# Side-chain changes in a minibinder against a bacterial STAS domain-containing protein

The target was a bacterial STAS domain-containing protein.

Target sequence: MSLKTRNKDGILIFDIDGDDLATFKDDLRIIIEEAAKKTNKIIINLKELQNINSHLIGVISSSKRMLSGLHGDLVVINASEKIQNIFKVVHLDKIIKITTSESEAVSYLKKI

Starting binder sequence: SRFEDIKKIYEAAVKLYKAIYEIVKKKGMEKDPEAQRILAKLKKIIRRLKELLAAGDSDYDDEIEDLILDFIDIFGRADEVVN

Backbone model:
């Protein structure tokens, strides 16, 4: 069983849902952080995620830090209003690009 | 403001350090490598945030973002230690 991924013009897209959080647990960090070392442009799609946990928020944070060091970026797409509010509480909304459009995220990442 | 953001993260980092330290002692995990890494990293974050607060507003925007990202990462990793 593997984490759902897509590739669009060299941009790796992770489609994460609640079952993935339960199934991969600690491996989720390993999978995403290892991908961040191989590509500098990642999209985290939270369309199917109702509840985020501190582990995934931490993984997103460390992955953004890694990608910035590689002159790339991480974009979060389709986060619910609830999850966006959590990002605001921890100030991630001012550091990480968050959008509801996969095409906008792809266009943004291709330009950097 | 940026200064208020630094202050909030500093206070949160100090609280987290104290909480993790007590849990590590309570569980007898003082020699656990991940627990040691978490406490050491938090101490470095706290030290640097304290320095930035003492300096006041400055041109450290990139470092502040890195510190916020590092703190959020450590917070997520600490979840594994306290389970």
């Amino acid at each position: 069983m593997s984490l759902k991924t897509r590739n669009k013009d060299g941009i790796l897209i992770f489609d994460i849902d609640g079952d993935d959080l339960a199934t991969f647990k600690d491996d989720l960090r390993i999978i995403i952080e290892e991908a961040a070392k191989k590509t500098n442009k990642i999209i985290i799609n939270l369309k199917e995620l109702q509840n985020i946990n501190s582990h995934l928020i931490g993984v997103i944070s460390s992955s953004k830090r890694m990608l910035s060091g590689l002159h790339g970026d991480l974009v979060v797409i389709n986060a619910s209003e609830k999850i966006q509010n959590i990002f605001k509480v921890v100030h991630l909304d001012k550091i990480i690009k968050i959008t509801t459009s996969e095409s906008e995220a792809v266009s943004y990442l291709k330009k950097i | 403001s940026r200064f208020e953001d630094i202050k909030k993260i500093y206070e949160a980092a100090v609280k987290l350090y104290k909480a993790i330290y007590e849990i590590v002692k309570k569980k007898g995990m003082e020699k656990d490598p991940e627990a040691q890494r978490i406490l050491a990293k938090l101490k470095k974050i706290i030290r640097r945030l304290k320095e930035l607060l003492a300096a006041g507003d400055s041109d450290y925007d990139d470092e502040i973002e890195d510190l916020i990202l590092d703190f959020i990462d450590i917070f997520g990793r600490a979840d594994e230690v306290v389970n």

All structures and binding effects described here were computed, and confirming them would take experiments.

## Step 1: I68N and R77Q

Changing the binder by I68N and R77Q, both in helix 3, lowered predicted affinity. In the starting design, I68 had rested against target I95, while R77 had formed a salt bridge with target E33 and lain against the like-charged target R29. The variant could not be placed reliably on the target. Losing either the hydrophobic contact or the salt bridge could have been responsible, and the starting design remained the incumbent, the best design so far.

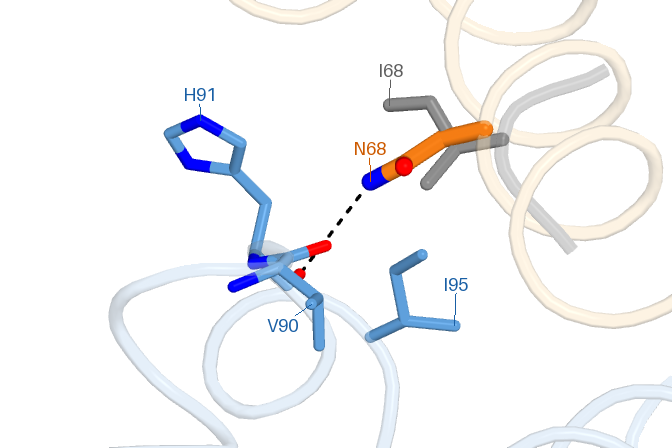
Binder change I68N near target V90, H91 and I95, with the old side chain in gray, the new one in orange and target residues in blue. Throughout, dashed lines are the polar contacts of just the one model drawn; the discussion ignores those that don't recur across predictions.

## Step 2: D73E

D73E, also in helix 3, ranked lower than the incumbent and was dropped. Binder D73 had paired with target R29 in a salt bridge and touched target S62, whereas the variant had no dependable binding pose. Glutamate keeps the negative charge but adds a methylene group, so the result suggested that the reach of the side chain mattered here.

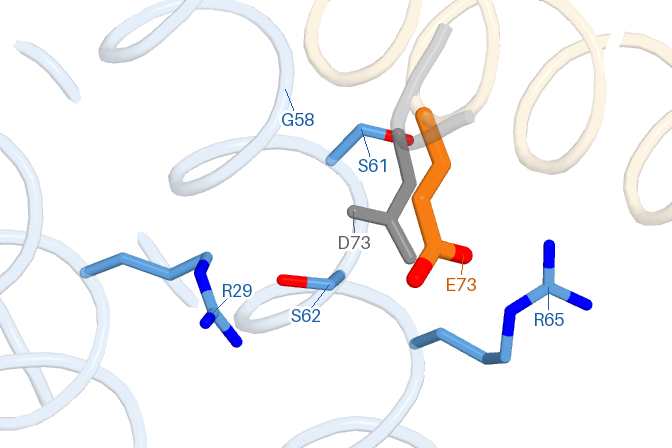
Binder change D73E with target R29, S61, S62 and R65.

## Step 3: L69F

L69F was predicted to boost binding, and the variant became the incumbent. From helix 3, the leucine had contacted target S61, K64, R65 and I95, and the phenylalanine kept those partners, although a backbone hydrogen bond to S61 disappeared. Its broad ring may have better covered I95 and the hydrocarbon stems of K64 and R65.

The surroundings shifted too. Binder I68 gained contact with target H91 and K94, and binder D5 reached K94, while binder D66 and D70 lost their packing against target R65 and binder I72 lost target V90.

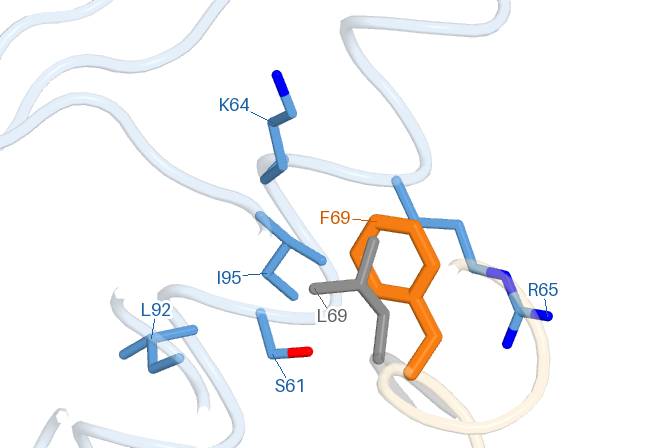
Binder change L69F among target S61, K64, R65, L92 and I95.

## Step 4: E65D and F69W

With E65D and F69W, predicted affinity was far lower, so neither was kept. Binder E65 had only grazed target I95, whereas F69 had lain across target S61, K64, R65 and I95. No trustworthy complex emerged for the variant. The bulkier tryptophan was the likelier culprit, perhaps because it outgrew the site, but it was not tested alone.

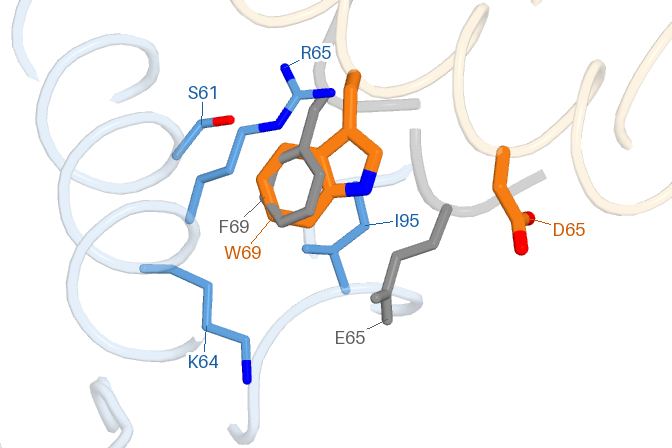
Binder changes F69W and E65D beside target S61, K64, R65 and I95.

## Step 5: I9T and F75M

The pair I9T and F75M was predicted to diminish binding, and the incumbent stood. In binder helix 1, I9 had leaned on target H91, which the smaller threonine hardly reached. In helix 3, F75 had spanned target S54 and V90, but methionine retained only V90. Contacts of binder I68 with target K94 and binder F71 with target V90 also vanished. Thinner packing at both changed sites plausibly explained the decline.

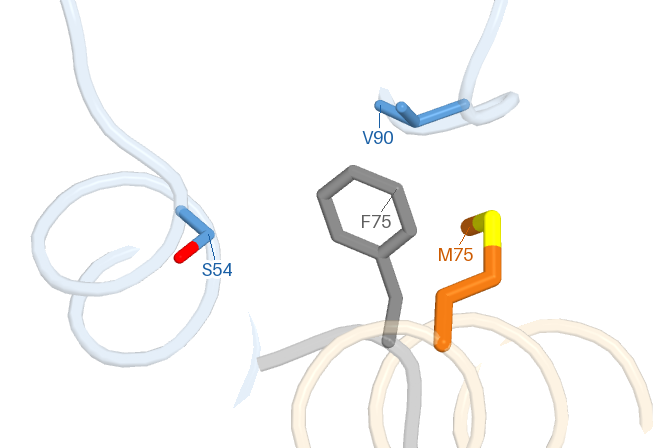
Binder change F75M next to target S54 and V90.

## Step 6: A12L and I72L

Together, A12L and I72L ranked higher and joined L69F in the incumbent. In helix 1, A12 had merely brushed target H91, while the longer leucine settled against target V90. In helix 3, L72 kept the isoleucine's contacts with target S61 and L92 and added V90. Both leucines thus converged on one hydrophobic target residue, a likely source of the gain, though neither could be credited separately.

Elsewhere, binder F75 picked up target I57. The apparent costs were binder R77 approaching the like-charged target R29, binder D5 and F71 loosening from target K94 and V90 respectively, and binder D79 losing a hydrogen bond to target S54.

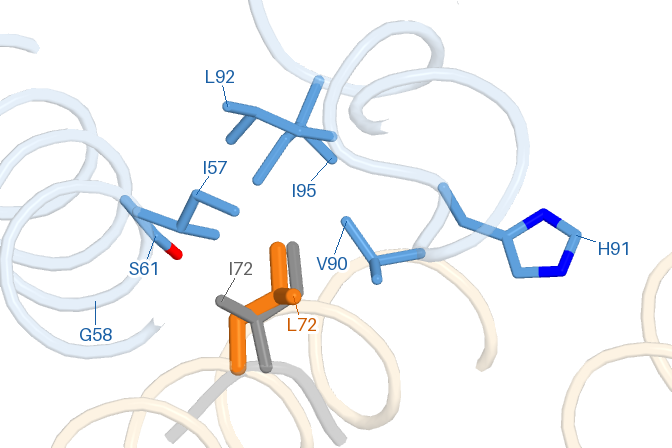
Binder change I72L among target I57, S61, V90 and L92.

## Step 7: L12V and F75N

L12V with F75N was predicted to be severely damaging and was discarded. Binder L12 had touched target V90, and F75 had covered target S54, I57 and V90. The variant's position on the target was uncertain. Shortening one side chain and making the other small and polar probably stripped hydrophobic cover from the patch around V90.

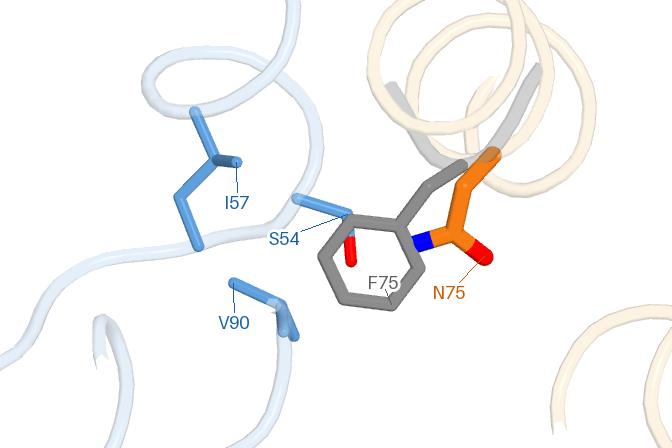
Binder change F75N with target S54, I57 and V90.

## Step 8: I9T and L72Y

The variant carrying I9T and L72Y ranked far below the incumbent. Binder I9 had contacted target H91, and L72 had nestled among target S61, V90 and L92, but no reliable arrangement was found after the changes. A large, hydroxyl-bearing ring may have fitted the leucine's site poorly. I9T had also been part of the setback in step 5, so it may have contributed.

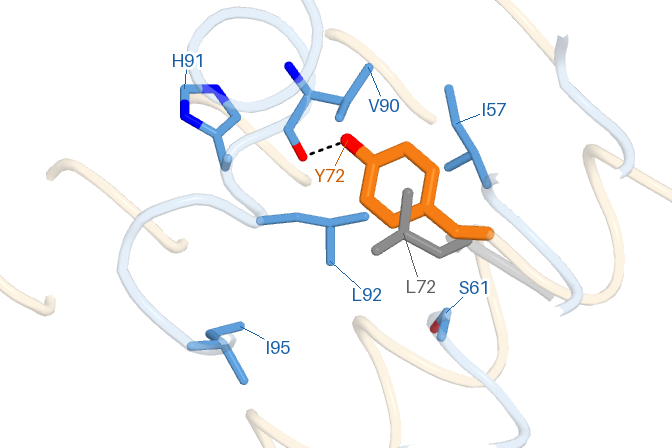
Binder change L72Y near target I57, S61, V90 and L92.

## Step 9: F71D

On its own, F71D sharply lowered predicted affinity and was rejected. Binder F71, in helix 3, had made only glancing contact with target V90, too little to explain so large an effect, and the variant yielded no convincing pose. One possibility was that the ring supported the binder's own fold. Another was that a negative charge was costly beside a hydrophobic patch.

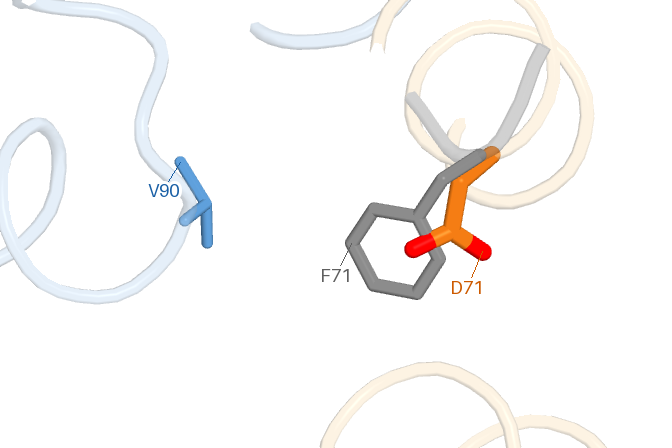
Binder change F71D beside target V90.

## Step 10: L72F and F75Y

Combining L72F and F75Y was predicted to diminish binding greatly, leaving the incumbent in place. Binder L72 and F75 had shared target V90, with L72 also meeting target S61 and L92, and F75 meeting target S54 and I57. The new contacts could not be modelled with confidence. Both changes added bulk on neighboring turns of one helix, making crowding a reasonable guess.

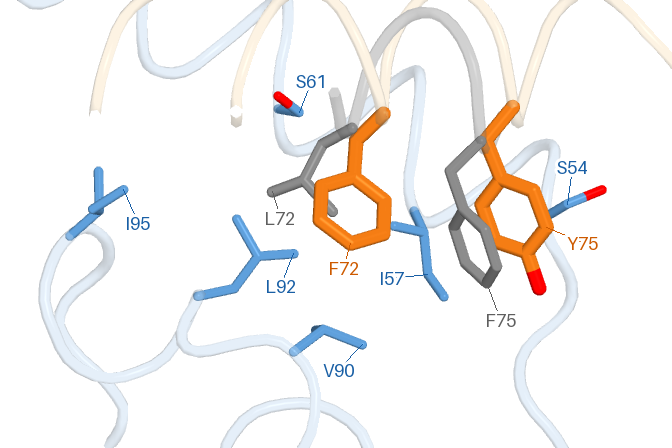
Binder changes L72F and F75Y with target S54, I57, S61, V90 and L92.

## Step 11: D62P

D62P was predicted to be tolerated, ranking about level with the incumbent, and was not adopted. This binder position lay in a loop, where neither aspartate nor proline made lasting contact with the target. Proline restricts the backbone, which this loop could apparently accommodate.

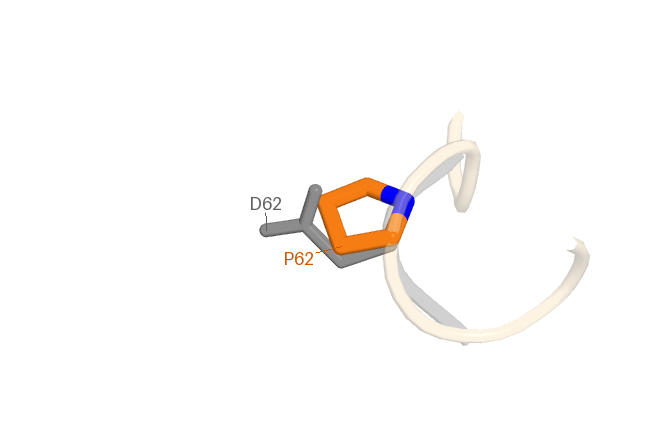
Binder change D62P, with no target residue close enough to be drawn.

## Step 12: I9E and F69E

Predicted affinity fell steeply with I9E and F69E, and both were set aside. Binder I9 had lain against target H91, and F69 against target S61, K64, R65 and I95. The variant lacked a credible bound structure. Glutamate might seem a natural partner for K64 and R65, but any attraction apparently failed to repay the loss of two hydrophobic side chains. Lysine and arginine offer nonpolar surface as well as charge.

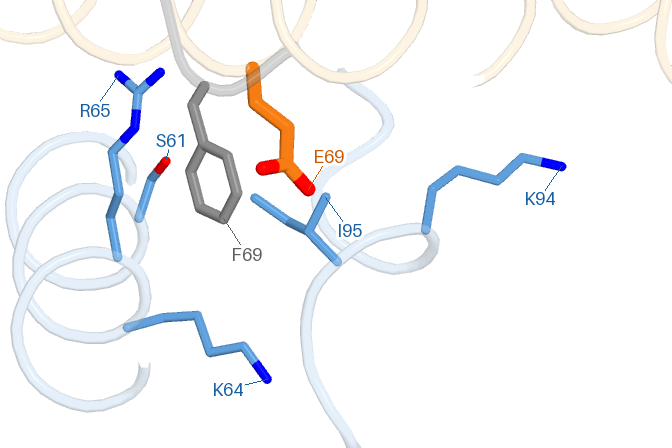
Binder change F69E, with the variant laid onto the earlier design's pose, near target S61, K64, R65, K94 and I95.

## Step 13: F75L and D79N

F75L plus D79N ranked lower, so the incumbent was retained. Binder L75 still touched target S54 and V90 and made a backbone hydrogen bond to S54, but it lacked the phenylalanine's contact with target I57. Binder residue 79 only skimmed target S54 and H55, before and after. Either the missing I57 contact or the removal of the negative charge could have mattered.

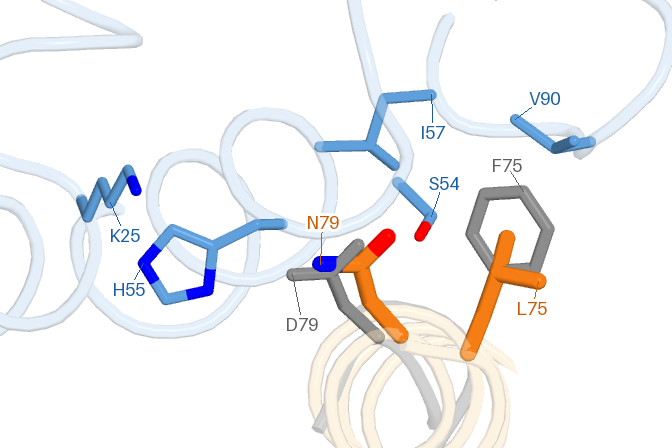
Binder changes F75L and D79N near target S54, H55, I57 and V90.

## Step 14: I9L and L72F

Pairing I9L with L72F was predicted to be highly damaging, and neither went forward. Unlike I9, which had rested on target H91, binder L9 found no consistent partner. Binder F72 kept target V90 and L92 but traded target S61 for I57, and binder F75 lost its hold on V90. The larger ring may have displaced its neighbor, in keeping with the crowding suspected in steps 8 and 10, although the lost H91 contact offered another explanation.

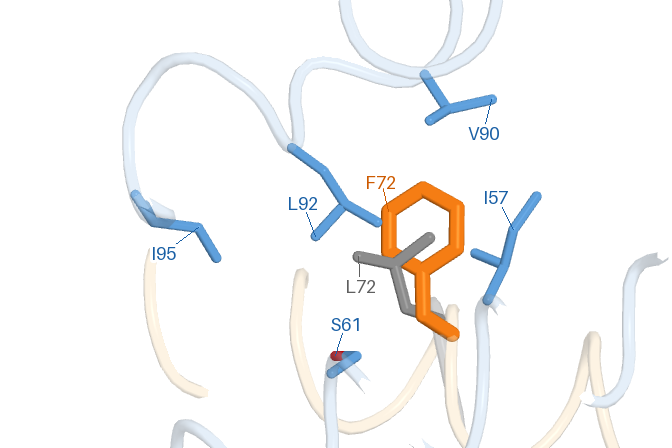
Binder change L72F among target I57, S61, V90, L92 and I95.

## Step 15: D57P and F75L

D57P and F75L left predicted affinity essentially unchanged, and the incumbent stayed. Binder loop position 57 had no persistent target contact in either form. L75 again touched target S54 and V90 without I57, while binder D5 gained contact with target H91 and binder D79 formed a hydrogen bond to target S54. Leucine therefore seemed acceptable at position 75. That pointed toward D79N as the liability in step 13, unless D57P had offset a cost here.

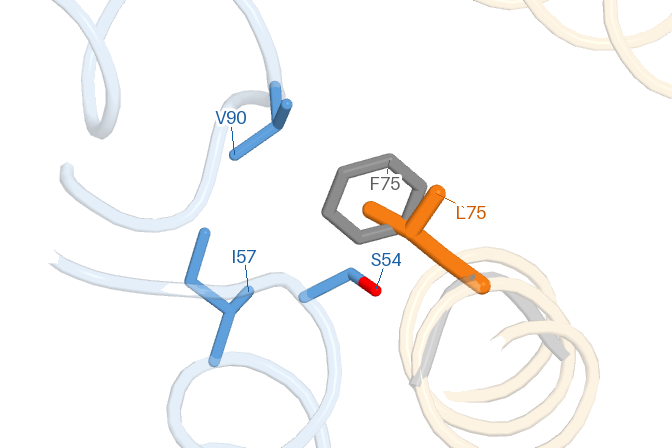
Binder change F75L beside target S54, I57 and V90.

## Step 16: E63P and E80K

E63P together with E80K was predicted to be advantageous, giving a new incumbent. In binder helix 3, E80 had lacked a stable partner, whereas K80 lay against target D26 and formed a salt bridge with it. Binder D79 also regained its hydrogen bond to target S54. In the starting design, E80 had sat near the like-charged D26, so the charge reversal was the likelier source of the gain. Binder loop position 63 made no sustained target contact before or after, though an indirect benefit from proline remained possible.

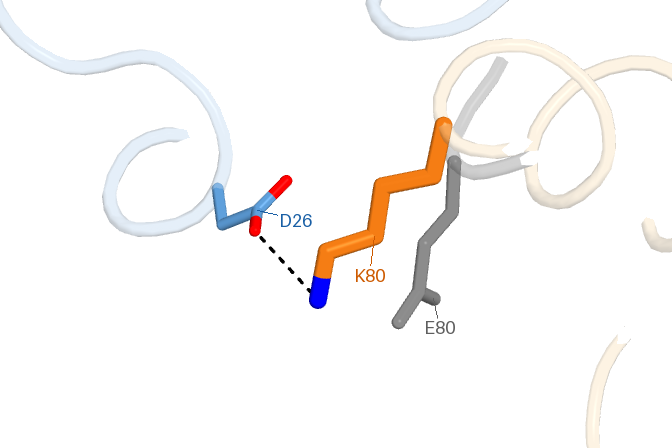
Binder change E80K with target D26.

## The design with A12L, E63P, L69F, I72L and E80K

The incumbent from step 16 was the best design overall. It carried these five changes, ranked far higher than the starting design and had a confidently predicted interface.

Final binder sequence: SRFEDIKKIYELAVKLYKAIYEIVKKKGMEKDPEAQRILAKLKKIIRRLKELLAAGDSDYDDPIEDLIFDFLDIFGRADKVVN

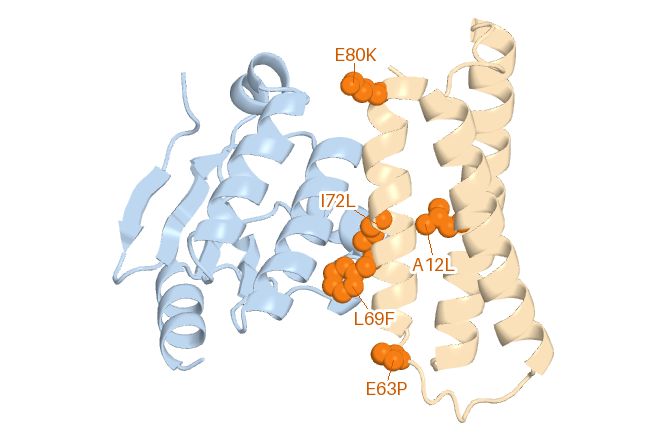
The whole final complex, with the target in pale blue, the binder in pale orange and the side chains that differ from the start as orange spheres.

## What the predictions favored against this target

The predictions favored a hydrophobic stripe along binder helix 3, with each side chain sized to its site. I68 met target H91, K94 and I95, and phenylalanine at 69 covered target S61, K64, R65 and I95. Leucine at 72 fitted among target S61, V90 and L92. Phenylalanine at 75 spanned target S54, I57 and V90, with leucine a possible substitute. From helix 1, isoleucine at 9 and leucine at 12 extended the stripe over target H91 and V90. Binder F71 was worth keeping despite its slight contact.

Around that core, the favored design matched the target's charges. Binder D5 paired with target K94, binder D66 and D70 with target R65, and binder K80 with target D26, while binder D79 hydrogen-bonded to target S54. Aspartate was preferred to glutamate at binder position 73 in the starting design, and proline appeared acceptable at the three loop positions tried.

The clearest changes to avoid were F71D and D73E, each tested alone. Paired changes, which left the blame less certain, also argued against tryptophan or glutamate at 69, aromatic rings at 72, asparagine at 68 or 79, asparagine, tyrosine or methionine at 75, valine at 12, and every replacement tried for I9.